# Nanobody recognition of an Immunity protein 35 domain-containing protein

The target is an Immunity protein 35 domain-containing protein from Hymenobacter.

Target sequence, possibly a single domain of the protein: MPKLTEQQALTIAKEILQRHALAYNIREGLTAEFTDSPATSPSVPCWCISYVSQPGEFDQHDYFLFLADATGEMLHILGPHGKLRL

Starting nanobody, numbered sequentially along the chain: QVQLVETGGGLVQAGGSLRLSCAASGSLSGINSMGWFRQAPGKEREFVATIGRRVDITYYADSVKGRFTISRDNGKNMVYLQMHSLKPEDTAIYYCAASNAYIFNNPSDADYWGQGTQVTVSS

Folding the sequences together gives this model.
Amino acid sequence: MPKLTEQQALTIAKEILQRHALAYNIREGLTAEFTDSPATSPSVPCWCISYVSQPGEFDQHDYFLFLADATGEMLHILGPHGKLRL
Amino acid sequence: QVQLVETGGGLVQAGGSLRLSCAASGSLSGINSMGWFRQAPGKEREFVATIGRRVDITYYADSVKGRFTISRDNGKNMVYLQMHSLKPEDTAIYYCAASNAYIFNNPSDADYWGQGTQVTVSS
């Protein structure tokens, strides 16, 4: 069982995106998926927060924000060209 | 860097109430949650409650659910623990803790600790 609820994970993700001034498509919103056995690093229980963002006029992409379940800490954000440098 | 000062401890009879306060000062921009832990004589420090500083998330130890309430005052960097229906087993030194985690219930995730305040519940 995850320590965070889905709603708590979404709330933390929104705070993180706002703090880093990262826009997302409000109409599509965010979705969250928990896994206690992620295939990638780090191998800790985590939440994958999916969102859509359009940094350029013709540059709409899917992004994935990973949160550690134990602490709500952001592990990284995966964009179309790899991990975002924040 | 971050200083935490607890107040409000004391002696109370079983069934009574107390309110603990924790004042945080210093460089708080990296602190995303705060909480309370307690340590009874001969025991390890144990989790009591935690509250998010930037997000509205609270967690409680099973032993205090329904009796204790953690809250915060955003403008004053204060966190409170309202304790009701106190039992002798609640006797302990209560410590305020702060963390860069958005939520925590493990002492090892705390980055800063207060000096503690004694709560004694007589039967």

All structures and binding effects described here were predicted by computation, and none was measured.

## 1. I103F/N105D

The first candidate carried I103F/N105D in CDR3, and its predicted binding was improved over the starting design. The binder's I103 had rested against target L4 and T71, with a backbone-to-backbone hydrogen bond to T71. Phenylalanine preserved these contacts and also reached target K3 and A70. At binder position 105, a hydrogen bond to K3 became a salt bridge. A broader nonpolar surface and a complementary charge were both plausible contributors, although their shares could not be separated. This candidate became the reference, the best design so far and the basis for further edits.

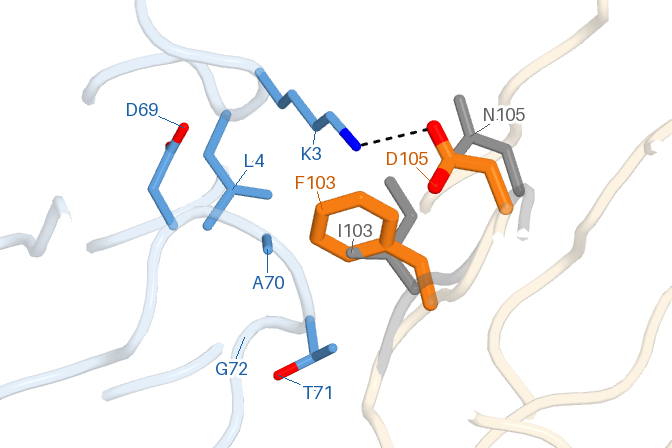
I103F/N105D near target K3, L4, A70 and T71, with old side chains in gray, new ones in orange and target residues in blue. Dashes in these pictures mark polar contacts in a single prediction; the description keeps to bonds found in a majority of the models.

## 2. F103H/D105N/D109Y

With F103H/D105N/D109Y, all in CDR3, predicted binding was much weaker. Histidine touched the same target residues as phenylalanine and added hydrogen bonds to the backbone of target D69 and A70. The binder's Y109 lay against target T71, which aspartate had only grazed, while N105 reduced the salt bridge with target K3 to a hydrogen bond. The added contacts may not have repaid the loss of the charge pair and the cost of stripping water from a more polar ring. The reference was retained.

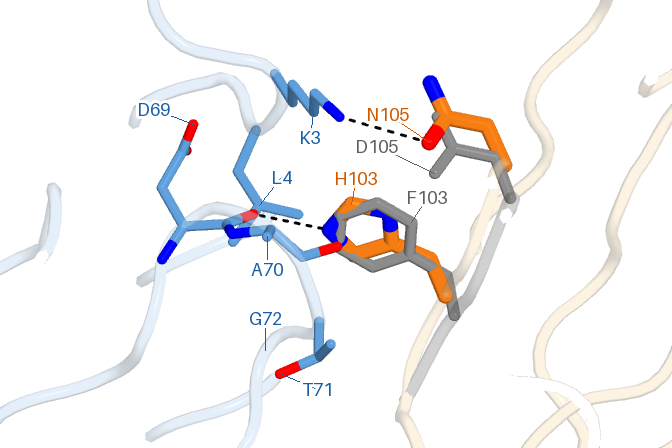
F103H and D105N beside target K3, L4, D69, A70 and T71.

## 3. T58I/N100R/D109F

The T58I/N100R/D109F candidate was predicted to bind better. In CDR3, the binder's R100 settled against target E73 and F109 against target T71, where the earlier side chains had made only glancing contact. Arginine offered reach and a charge complementary to glutamate, though no salt bridge was seen, and phenylalanine could cover the threonine's methyl group. Binder position 58, in CDR2, had no stable contact before or after. The CDR3 edits were the more obvious explanation, but none was isolated, and all three passed into the new reference.

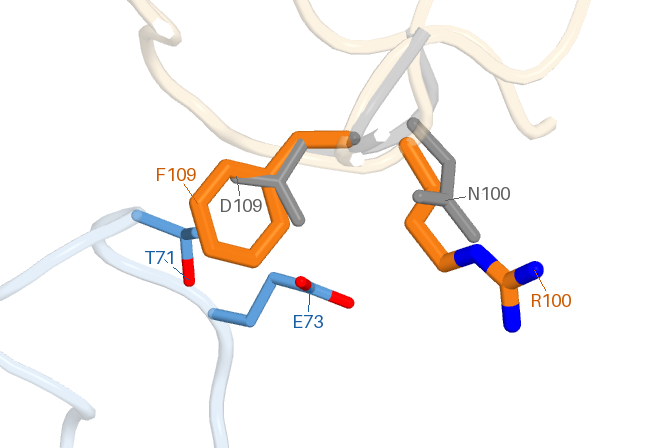
N100R and D109F with target T71 and E73.

## 4. I57L/Y102N/F103Y

Combining I57L in CDR2 with Y102N/F103Y in CDR3 greatly reduced predicted binding. No reliable bound arrangement emerged, so the new contacts were unknown. In the reference, the binder's I57 met target Q8 and I12, while Y102 spanned target I12, E15, I16 and G72 next to the F103 site. Shrinking that tyrosine probably removed substantial packing, but the reshaped side chain at 57 or the added hydroxyl at 103 could also have interfered. The edits were dropped.

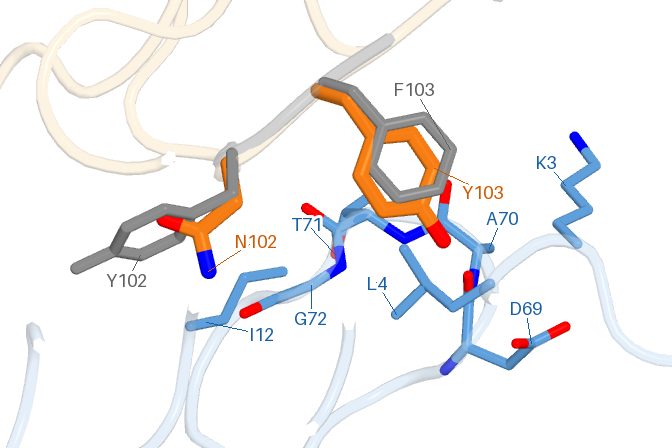
Y102N and F103Y, laid onto the earlier design's pose, near target K3, L4, I12 and T71.

## 5. G30N/F103L

Predicted binding was far weaker for G30N/F103L. The binder's L103 held on to target L4 and T71, including the backbone hydrogen bond, but no longer reached K3 or A70. In CDR1, N30 merely brushed target R19, where glycine had made no lasting contact. The binder's R100 also left target E73. Leucine may have been too small to replace the ring, although removing a glycine could also have strained CDR1. The reference stood.

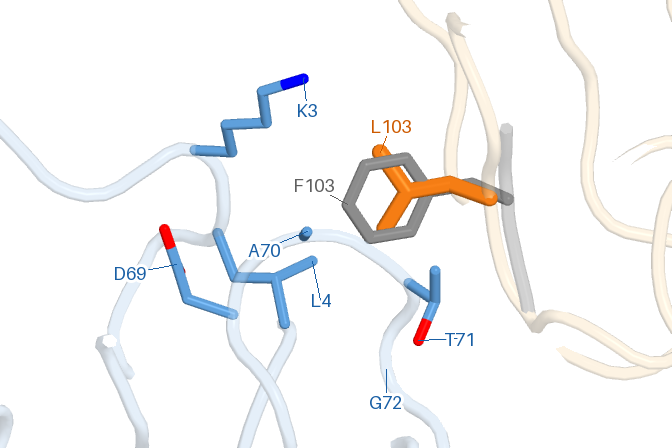
F103L among target K3, L4, A70 and T71.

## 6. S29F/R100S/F103I

This candidate introduced S29F/R100S/F103I and was predicted to bind much worse. Back at binder position 103, isoleucine contacted only target T71. The binder's S100 hydrogen-bonded to target E73 in place of arginine's packing, and F29 in CDR1 touched target R19 as lightly as serine had. A new contact between binder Y59 and target K3 did not rescue the design. The result again suggested that an aliphatic side chain covered the 103 site poorly, with the loss of arginine another possible cost. Nothing was carried forward.

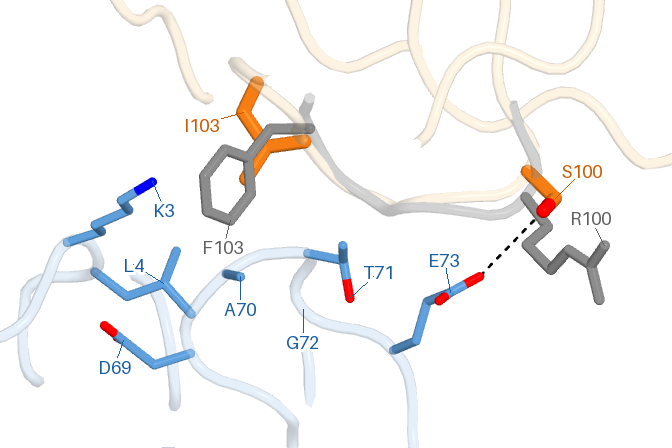
R100S and F103I with target K3, L4, A70, T71 and E73.

## 7. Y59F

The single edit Y59F, in CDR2, improved predicted binding. The binder's tyrosine had hydrogen-bonded to target Q8 and to the backbone of target K3. Without the hydroxyl, the ring gave up those bonds and lay against target L4. A hydrogen bond at an interface replaces bonds to water and can yield little net benefit, so nonpolar contact with leucine may have been worth more here. The candidate became the reference.

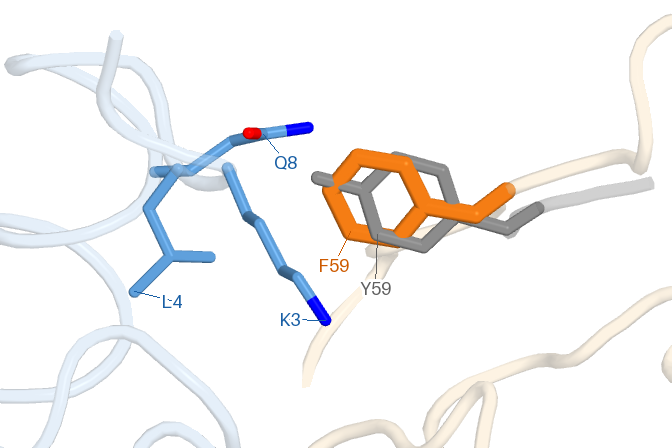
Y59F beside target K3, L4 and Q8.

## 8. S29K/Y102R/F109W

For S29K/Y102R/F109W, predicted binding was sharply reduced, and the complex could not be modelled with confidence. The reference had used binder Y102 both to cover target I12 and I16 and to hydrogen-bond with target E15 and R19. A flexible, charged arginine was probably a poor substitute on that partly hydrophobic surface. Lysine at binder position 29, near target R19, and a larger ring at 109, near target T71, remained possible contributors. The reference did not change.

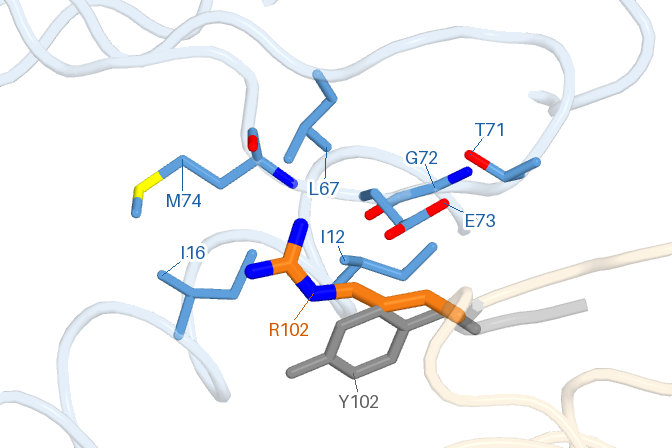
Y102R, laid onto the earlier design's pose, near target I12, I16, T71 and G72.

## 9. S29G/Y102N

The pair S29G/Y102N gave much weaker predicted binding. The binder's N102 kept the backbone bond to target T71 and hydrogen-bonded to the backbone of G72, but lost the target's helical residues I12, E15, I16 and R19. Elsewhere, binder F103 gained contact with G72, while binder N32 and R100 lost target R19 and E73, respectively. Since G29 gave up only a faint contact with R19, the short side chain at 102 was the likelier cause. Neither edit was kept.

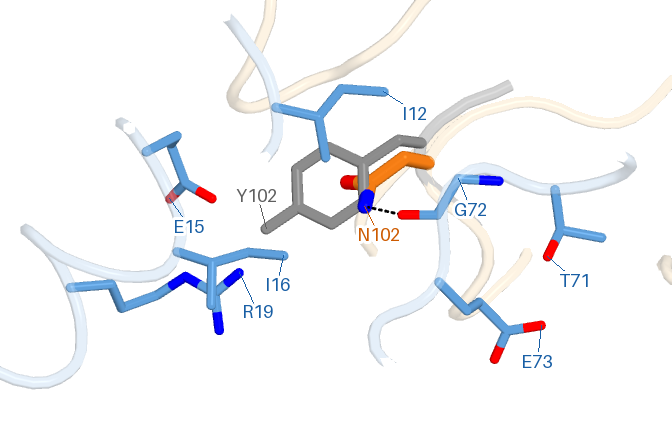
Y102N with target I12, E15, I16, R19, T71 and G72.

## 10. R54Y/F59W/R100H

The R54Y/F59W/R100H candidate was predicted to bind worse than the reference. In CDR2, the binder's Y54 still lay against target E15 but no longer met R19, which removed both a packing contact and a close approach of positive charges. Binder W59 touched target K3 instead of L4, and H100 scarcely reached target E73. Any relief from charge repulsion was apparently outweighed by the lost contacts, and the reference was retained.

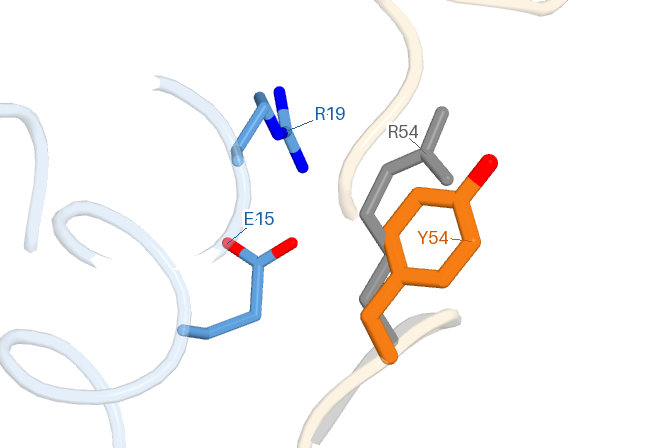
R54Y beside target E15 and R19.

## 11. Y102I

On its own, Y102I greatly reduced predicted binding. The binder's isoleucine still touched target I12 and G72 and kept the backbone bond to T71. It lost the packing against target E15 and I16 and could not form tyrosine's hydrogen bonds to E15 and R19. As with asparagine, binder F103 picked up G72, while binder N32 and R100 lost their partners. This edit isolated the importance of position 102 and suggested that hydrophobicity was insufficient without tyrosine's reach and polar tip. The tyrosine stayed.

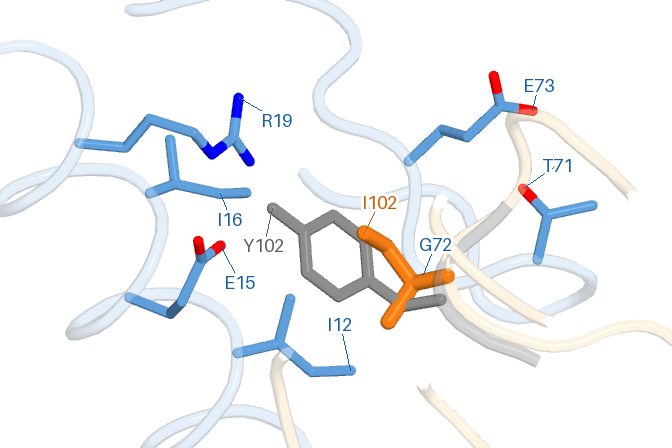
Y102I with target I12, E15, I16, R19, T71 and G72.

## 12. N32G

Predicted binding was essentially unchanged by N32G in CDR1. The binder's asparagine had hydrogen-bonded to target R19, whereas glycine made no persistent contact. That bond evidently added little, perhaps because water could replace it. Its disappearance was therefore unlikely to explain the large losses seen with edits at binder position 102. The reference kept N32.

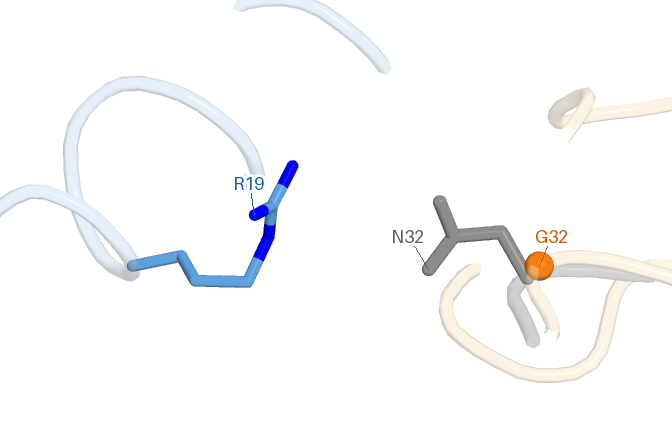
N32G near target R19.

## 13. F109L

With F109L in CDR3, predicted binding remained about the same. Leucine at this binder position rested against target T71 just as phenylalanine had. The contact seemed to need no aromatic ring, since a smaller nonpolar side chain served comparably. With no clear gain, the reference kept F109.

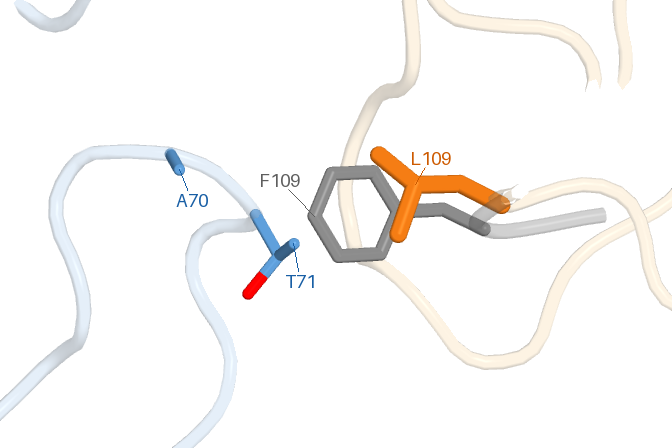
F109L beside target A70 and T71.

## 14. R54E/V55F/F109Q

The edits R54E/V55F/F109Q made predicted binding far weaker. In CDR2, the binder's E54 lost arginine's contacts with target E15 and R19. Although glutamate could in principle pair with R19, it might equally have been repelled by E15. Binder F55 kept target T11 and E15 but lost I12, suggesting that the ring fitted the helix less closely than valine. Binder Q109 still met target T71, while R100 came away from target E73. No single edit could be blamed, and all were discarded.

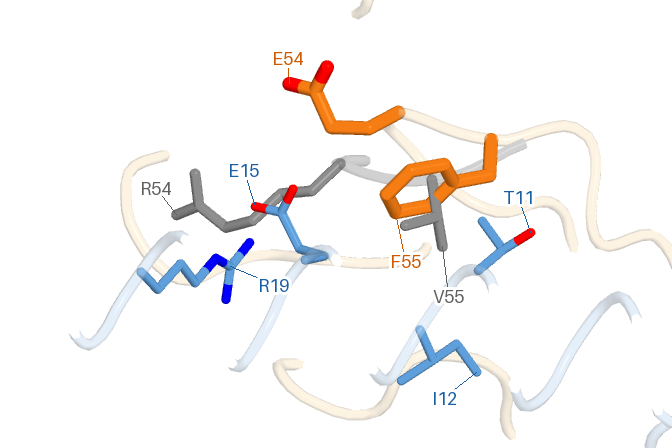
R54E and V55F with target T11, I12, E15 and R19.

## 15. R100L/A101L/F103R

Changing CDR3 by R100L/A101L/F103R produced a candidate predicted to bind much worse. The binder's R103 hydrogen-bonded to the backbone of target A70, but lost L4 and brought a positive charge close to target K3. Binder L100 made no sustained contact, and L101 touched target T71 and E73 as alanine had. The binder also lost the D105 salt bridge to K3, the V55 contact with target I12 and the F109 contact with T71. Repulsion from K3 may have contributed to this wider disturbance. The reference stood.

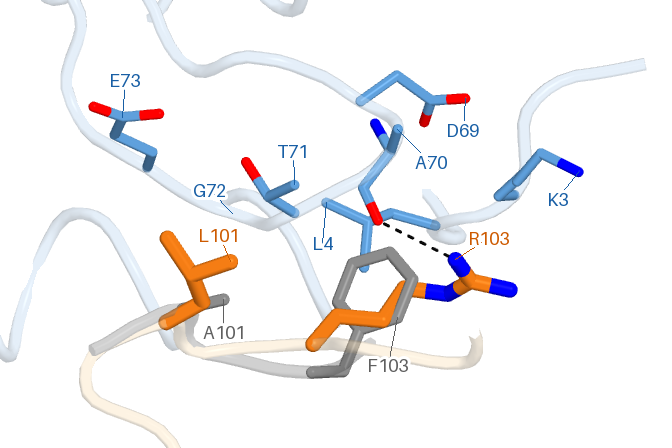
A101L and F103R near target K3, L4, A70, T71 and E73.

## 16. R100H/A101N/F103R

Predicted binding was also strongly reduced with R100H/A101N/F103R. Here the binder's R103 retained target L4 and again bonded to the A70 backbone, but it still sat near the like charge of K3. Binder H100 and N101 both lost target E73, while F59 gained target Q8. The D105 salt bridge survived, so its loss was not required for a poor result. Both candidates with R103 had also given up R100, which left the two effects entangled. These edits were not adopted.

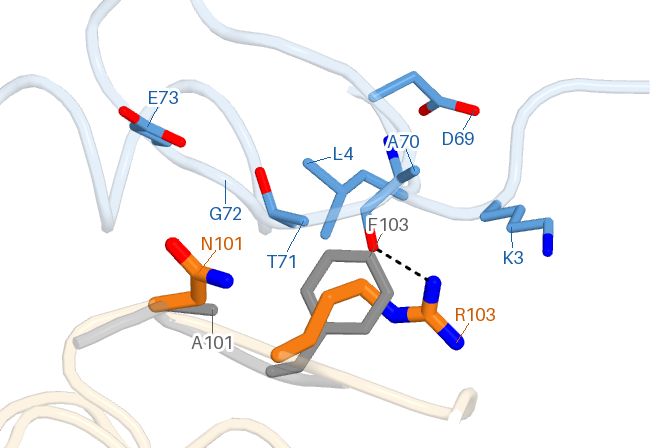
A101N and F103R near target K3, L4, A70, T71 and E73.

## 17. N32Q/R54I/F59L

For N32Q/R54I/F59L, predicted binding was much weaker. The binder's Q32 preserved the hydrogen bond to target R19, whereas I54 kept only target E15. Binder L59 lost target L4 without finding another partner, and R100 lost target E73. Shorter side chains at 54 and 59 probably left the target less well covered. The reference was retained.

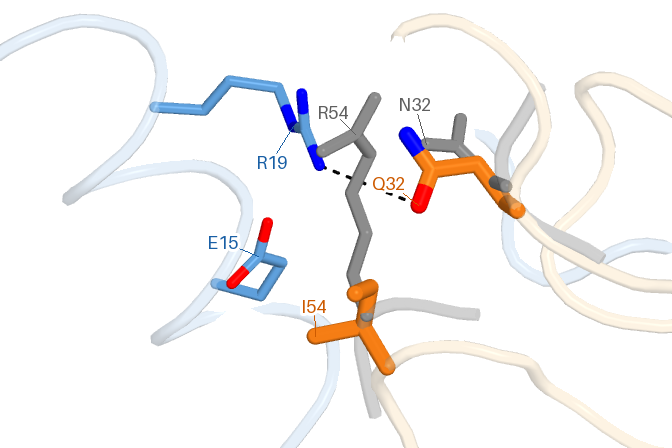
N32Q and R54I with target E15 and R19.

## 18. I57V/Y102S

The I57V/Y102S candidate was predicted to bind far worse. In CDR2, the binder's V57 kept target I12 but no longer reached Q8. Binder S102 stayed by target I12 and G72 and hydrogen-bonded to the backbone of T71 and G72, yet lost E15, I16 and R19. Binder F103 again gained G72, while N32 and R100 lost their contacts. The resemblance to Y102I pointed to the missing tyrosine as the main cause, and neither edit was kept.

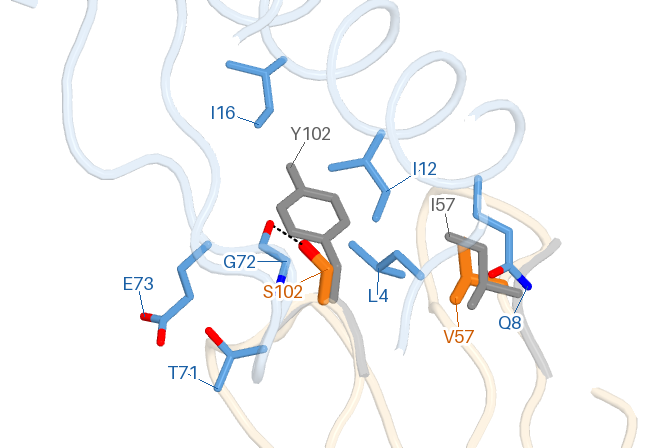
I57V and Y102S with target Q8, I12, I16, T71 and G72.

## The best design

Candidate 7 was the best overall, carrying T58I/Y59F/N100R/I103F/N105D/D109F. Its predicted binding was much stronger than that of the starting nanobody, and its interface was modelled with confidence.

Final sequence: QVQLVETGGGLVQAGGSLRLSCAASGSLSGINSMGWFRQAPGKEREFVATIGRRVDIIFYADSVKGRFTISRDNGKNMVYLQMHSLKPEDTAIYYCAASRAYFFDNPSFADYWGQGTQVTVSS

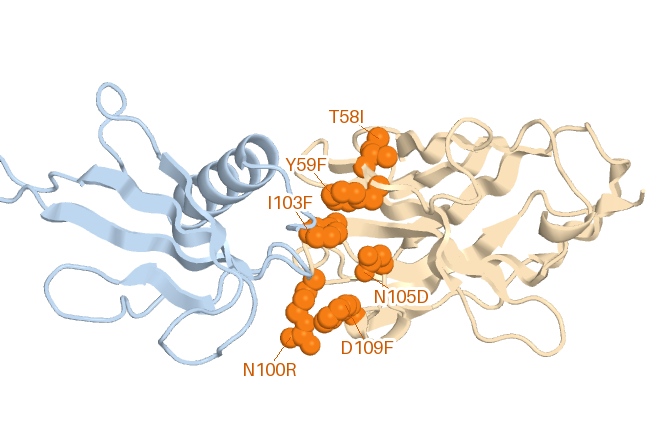
The whole final complex, with the target in pale blue, the binder in pale orange and side chains that differ from the start as orange spheres.

## What the predictions favor

The predictions favor a CDR3 that bridges the target's helical I12, E15, I16 and R19 and its loop at A70 to E73. The clearest preference is for tyrosine at binder position 102, with a ring for packing and a hydroxyl for polar partners. Every candidate with a shorter or charged replacement had much weaker predicted binding, even when the backbone bond to target T71 survived.

Phenylalanine is favored at binder position 103, against target K3, L4, A70 and T71, along with aspartate at 105 to pair with K3. Arginine at binder position 100 suits target E73, and phenylalanine or leucine at 109 suits T71. Aliphatic, polar and positively charged replacements for F103 appear best avoided. The evidence for positions 100, 103 and 105 comes from combined edits and is less certain.

In CDR2, the predictions favor phenylalanine at binder position 59 against target L4. More tentatively, they support keeping the branched V55 and I57 against the target helix, and R54 against target E15 despite the nearby R19. The hydrogen bond from binder N32 appears dispensable. Across this site, extra hydrogen bonds are not expected to compensate for lost packing.